The target was the archaeal thiol:disulfide interchange protein DsbD.

Target sequence: MAGKESEMELTGEEFNEIINNSHKLVVVDFFAEWCMPCLMISPIIEELAETMKEVKFVKLNVDDNSDLAEKYRVSNIPCLIIFKSGKEASRIVGAHSAEAIEVKIQEQLKN

Starting minibinder sequence: GKIYTLIFESDDGKFKNTFIIDEKGNFLGASFLAKKNAKNPMSDEDLDFLKEMMMKDPKLVLDIAMKVADPEDGTITLNDEGIKKLIEELKKQ

Computed backbone of the complex, before any changes:
Amino acid sequence: MAGKESEMELTGEEFNEIINNSHKLVVVDFFAEWCMPCLMISPIIEELAETMKEVKFVKLNVDDNSDLAEKYRVSNIPCLIIFKSGKEASRIVGAHSAEAIEVKIQEQLKN
Amino acid sequence: GKIYTLIFESDDGKFKNTFIIDEKGNFLGASFLAKKNAKNPMSDEDLDFLKEMMMKDPKLVLDIAMKVADPEDGTITLNDEGIKKLIEELKKQ
């Protein structure tokens, strides 16, 4: 599946717009369709998006956006990059528990 | 606790799924790496089946994987043939 399948999935143009214009912390899930660990954490990210309304959760397909994956040096996926005010603040490489992911996001929400 | 690393790696080395699983079957970490022009060694059907088994019963998948290939320091690496054998054995369960 190569197309956009959910509201959370961005095109490359939408990615640049969201990152540069969002007042919320933005968490970008870099994924690929046949990445087993990516498929395993997808429901975790969807649940966090429902509970953490102060955070914007989005997805970016690295097969369709190899230029962005290279720009941010994303090679091992899933890779969650946390953006604050248009800049990368932190990243989480690999699949982790919902609790571990939430702790990392909460650290970035604190001043 | 005892920690295992399960690796599904294509014969050409361009496709790699890595899972870190404790002795109770809990996932401690997982990652995926594919090099440019990597070929997926699994059909979509086999990928879905293996994904479902990993989510339902990772301990069972780990136990069967250890029968397909001997662990080396807690690491089980399955090539294309090993992945097919794993799937065949899982379907018998």

All structures were predicted, and every binding outcome was computed from them rather than measured.

## Round 1: L50E

L50E, in binder helix 1, ranked worse than the starting design, which remained the baseline. The swap replaced a hydrophobic side chain with an acidic one, but neither design docked reliably, so contacts could not explain the difference.

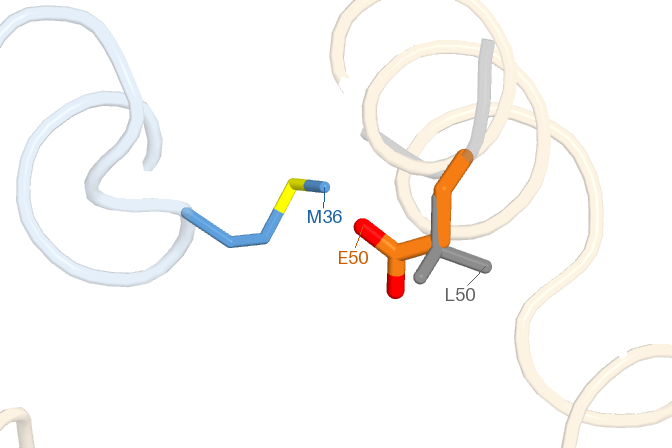
L50E near target M36, with the old binder laid onto the new pose (old side chain gray, new orange, target residues blue). Dashes in these pictures mark polar contacts in a single prediction; a bond that most other predictions lack is treated as absent in the text.

## Round 2: A30G

With A30G in binder strand 3, the modelled interface improved greatly, and this variant became the baseline. The previously uncertain complex settled into a defined arrangement, with a backbone hydrogen bond between binder G30 and target A95. Glycine has no side chain, which probably let the strand approach this target loop more closely than alanine's methyl group allowed.

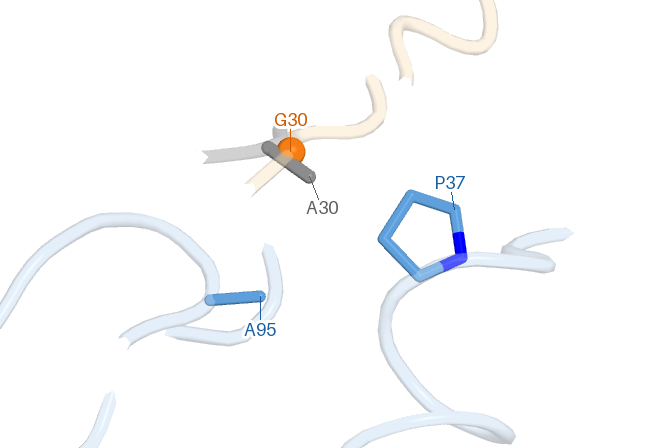
A30G beside target P37 and A95.

## Round 3: G29W/G30W/M55Y

G29W/G30W/M55Y underperformed the baseline in silico by a wide margin and was dropped. Beforehand, binder G29 and G30 in strand 3 lay against target A95, while M55 in helix 1 rested on target L39, M40 and P43. With aromatic rings at these positions, the binder could not be placed reliably. Crowding along the strand was a plausible cause, although no single swap could be blamed.

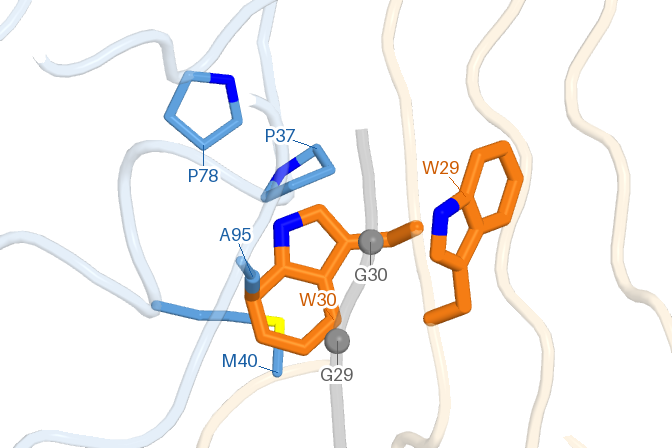
G29W and G30W with target P37, M40, P78 and A95.

## Round 4: N17V

Predicted binding was far weaker with N17V in binder strand 2, so asparagine stayed. Its amide had hydrogen-bonded to the backbone of target W34 and M36, and it had also packed against M36. Valine's side chain cannot form such bonds, which may explain why the variant lacked a dependable binding mode.

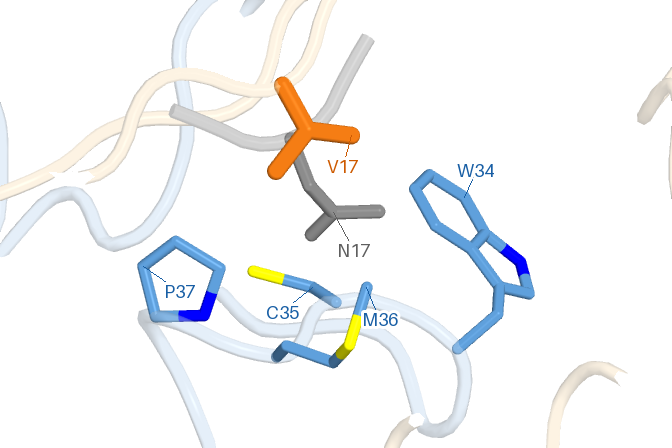
N17V facing target W34, C35, M36 and P37.

## Round 5: F8A

F8A, in binder strand 1, ranked worse and was not kept. The phenyl ring had lain against target M36, whereas alanine made no consistent contact. Binder F19 also lost target M40, while binder K51 gained packing on target M36. That gain apparently did not replace the missing hydrophobic cover.

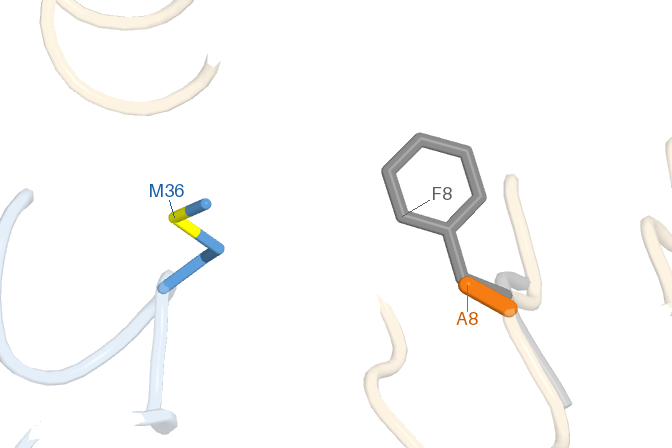
F8A next to target M36.

## Round 6: G30F

The modelled interface deteriorated sharply with G30F, leaving the baseline unchanged. Glycine had paired binder strand 3 with the backbone of target A95, but phenylalanine gave no trustworthy docking. Together with the alanine and tryptophan variants, this suggested that the site had no room for a side chain.

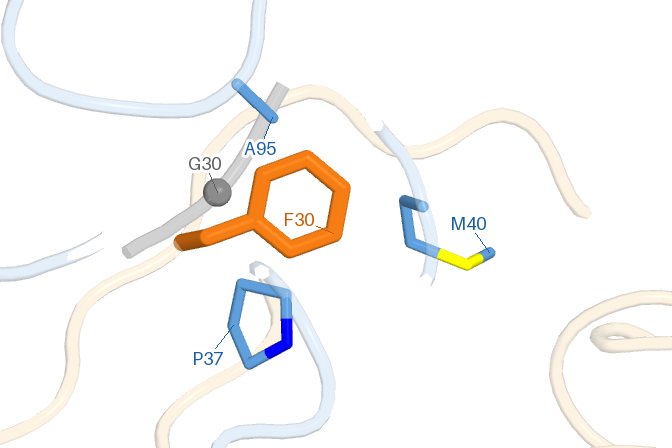
G30F among target P37, M40 and A95.

## Round 7: N40F

The binder loop swap N40F underperformed in silico and was set aside. Phenylalanine kept asparagine's contact with target W34 and also reached target M36, as did binder K51, while binder M55 lost target P43. The larger ring may have displaced helix 1, though the contacts offered no clear explanation.

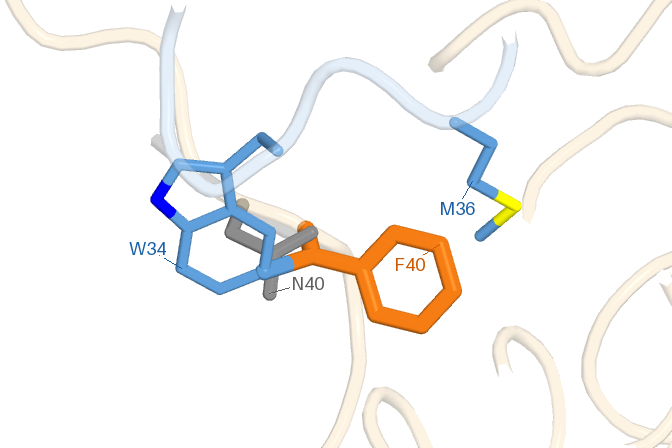
N40F with target W34 and M36.

## Round 8: L47I

L47I in binder helix 1 weakened predicted binding, and leucine was retained. Leucine had spanned target W34 and M36, but isoleucine reached only W34. Binder N17 also lost its hydrogen bond to the target W34 backbone, and binder M55 lost target P43. Because the side chains are isomers, shape was the likely cause: isoleucine branches closer to the backbone.

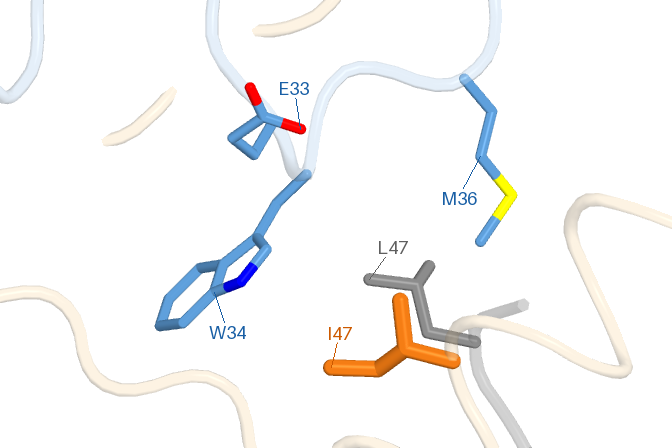
L47I near target E33, W34 and M36.

## Round 9: S31E

S31E, in binder strand 3, left the ranking essentially unchanged and was not adopted. Serine had only grazed target P37, N76, I77, P78 and G94. Glutamate packed against target N76 and hydrogen-bonded to it, but the cost of drawing a charged group out of water may have cancelled the benefit.

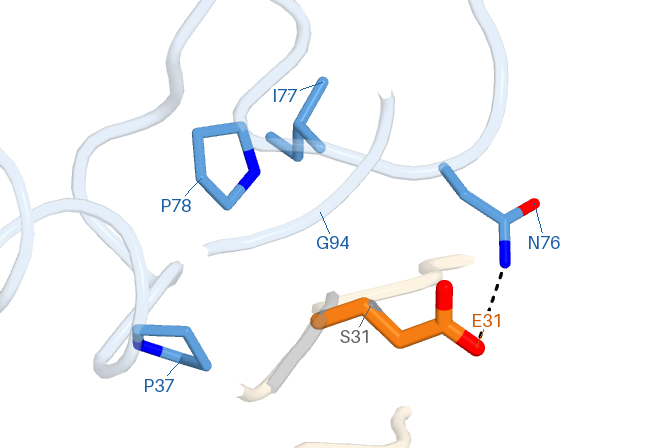
S31E with target P37, N76, I77, P78 and G94.

## Round 10: F32A

F32A in binder strand 3 far outperformed the baseline in silico and was carried forward with A30G. Alanine gave up the ring's packing on target I77, yet kept the backbone hydrogen bond to it and the contacts with target W34 and C35.

Elsewhere, binder A34 gained target W34 and binder K51 gained target M36, while binder F19, F27 and M55 lost target M40, P37 and P43, respectively. Given these losses, the benefit probably came from a less crowded fit of the strand against the target loops.

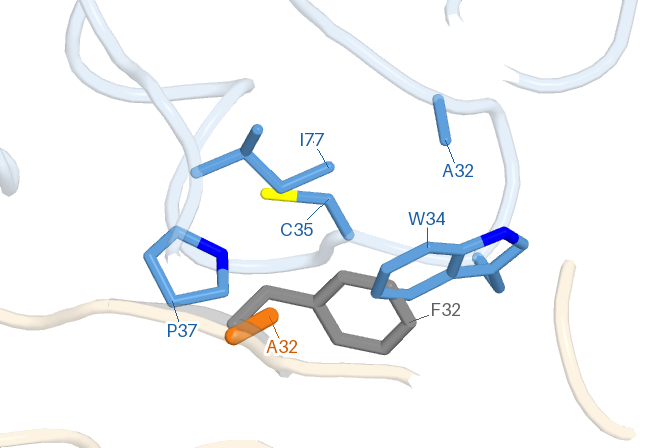
Binder F32A with target A32, W34, C35, P37 and I77.

## Round 11: F15Q/L33K/L50E

F15Q/L33K/L50E ranked far worse and was discarded. Each position kept its partners: binder Q15 in strand 2 met target W34, K33 in strand 3 met target S75 and N76, and E50 in helix 1 met target M36. However, binder N17 lost its hydrogen bond to target W34 and its packing on target M36, and binder L47 lost target W34, although binder M55 regained target P43.

Polar groups probably suited the target's tryptophan and methionine poorly. This agreed with round 1, but the swaps were not separated on this baseline.

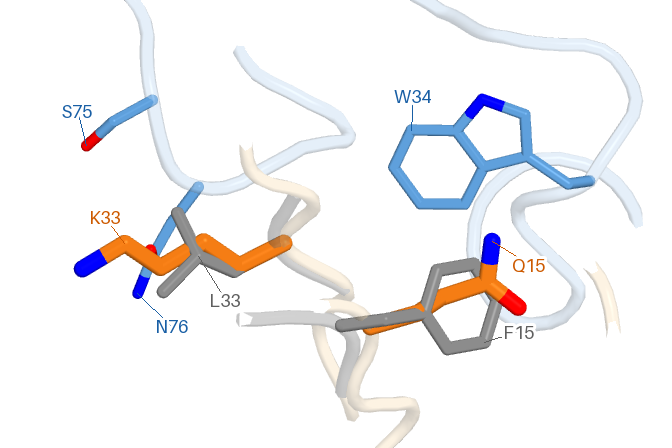
F15Q and L33K with target W34, S75 and N76.

## Round 12: G30N

G30N made predicted binding much weaker, so glycine remained in binder strand 3. The arrangement that included its backbone bond to target A95 gave way to an uncertain one. Since polar and nonpolar replacements alike fared poorly, the constraint appeared to be space or backbone geometry.

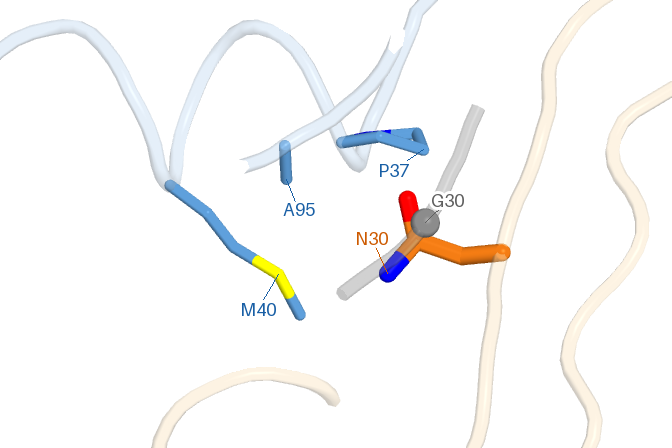
G30N near target P37, M40 and A95.

## Round 13: G29A

After G29A in binder strand 3, the modelled interface deteriorated, and the baseline stood. Both residues only brushed target A95, but binder L33, farther along the strand, lost its packing on target N76. The added methyl group may have shifted the strand, though the local contacts showed no cause.

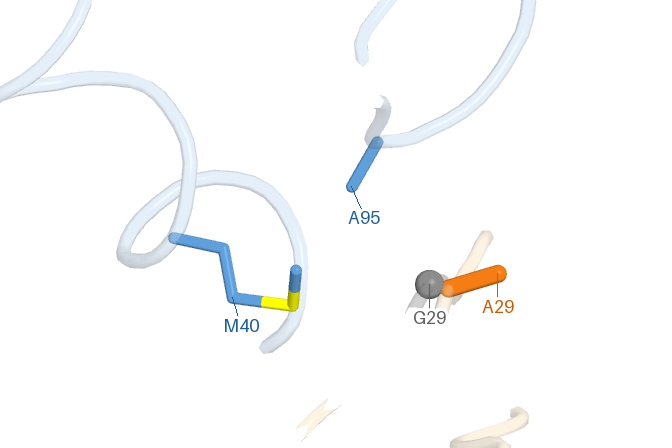
G29A beside target M40 and A95.

## Round 14: K35N/N40P/K51V

Predicted binding was stronger with K35N/N40P/K51V, which became the baseline. In the binder loop, N35 lightly touched target W34 and D63 where lysine had lacked a steady partner, and P40 turned a glancing contact with target W34 into packing. In helix 1, V51 retained target M36 and L39 but gave up lysine's salt bridge and hydrogen bond to target E33.

Binder A34 gained packing and a backbone hydrogen bond with target S75, and binder F19 regained target M40. Meanwhile, binder L33 lost target S75 and N76, and binder N17 lost its bond to target W34. Proline may have stiffened the loop and valine may have suited its nonpolar neighbours, but no swap was tested alone.

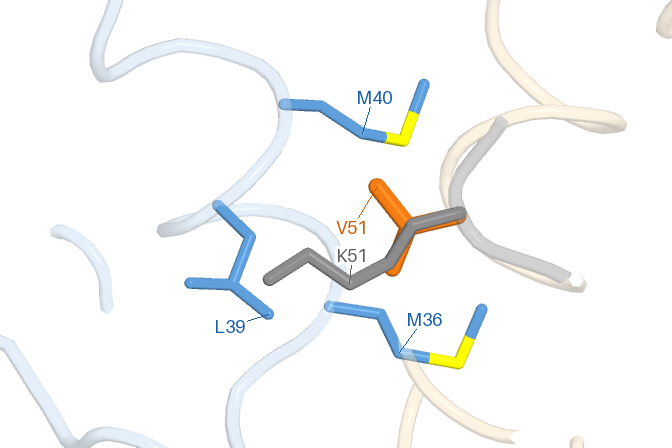
K51V with target M36, L39 and M40, the old binder laid onto the new pose.

## Round 15: A38E

A38E, in the same binder loop, ranked worse and was not retained. Both side chains lay against target W34, so the contacts did not account for the result. One possibility was that a negative charge sat unfavorably beside the indole ring.

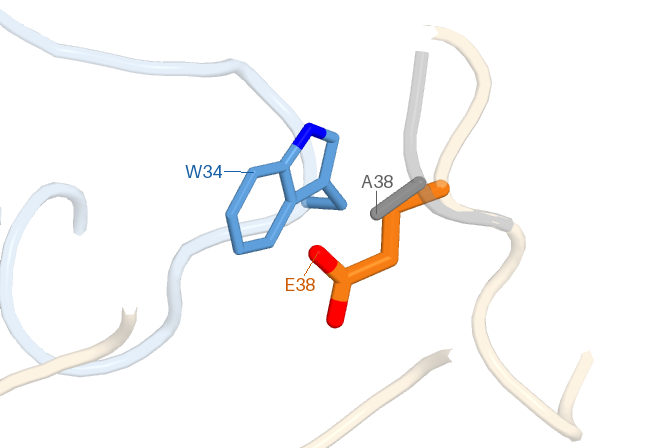
A38E next to target W34.

## Round 16: N17F/F27V/K36R

N17F/F27V/K36R underperformed heavily in silico and was dropped. In binder strand 2, F17 packed against target W34, C35 and M36, but lacked asparagine's hydrogen bond to the M36 backbone and its contact with target P37. In the binder loops, V27 kept target M40 but lost target A95, and R36 rested on target S66 where lysine had only skimmed D63 and S66. Binder M54 gained target M36. Losing the amide may have mattered, as in round 4, but the other swaps could also have contributed.

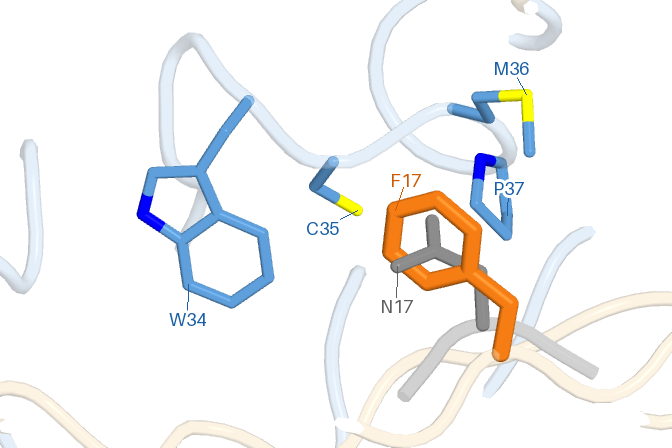
N17F facing target W34, C35, M36 and P37.

## Final design and target preferences

The best design was the round 14 variant, which carried A30G/F32A/K35N/N40P/K51V. It ranked far better than the start and had a confidently predicted interface.

Final sequence: GKIYTLIFESDDGKFKNTFIIDEKGNFLGGSALANKNAKPPMSDEDLDFLVEMMMKDPKLVLDIAMKVADPEDGTITLNDEGIKKLIEELKKQ

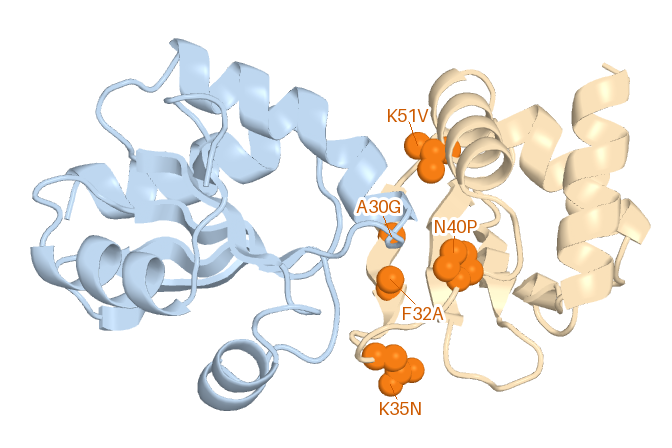
The final complex, with the target pale blue, the binder pale orange and side chains that differ from the start as orange spheres.

The predictions favored a binder whose strand 3 and following loop lay close to the target, with backbone hydrogen bonds from G30, A32 and A34 to target A95, I77 and S75, respectively. Small residues suited this strand: glycine at 29 and 30, and alanine at 32. Binder position 17 favored asparagine, whose amide bonded to the backbone of target M36.

Around these bonds, the predictions favored nonpolar packing. Binder F15, A38, P40 and L47 covered target W34; binder F8, F19, L47, L50 and V51 surrounded target M36; and binder F19, F27, M54 and M55 met target M40. They disfavored any tested side chain at binder position 30, phenylalanine at 32 or 40, hydrophobic replacements for N17, alanine at 8, isoleucine at 47 and glutamate at 38 or 50.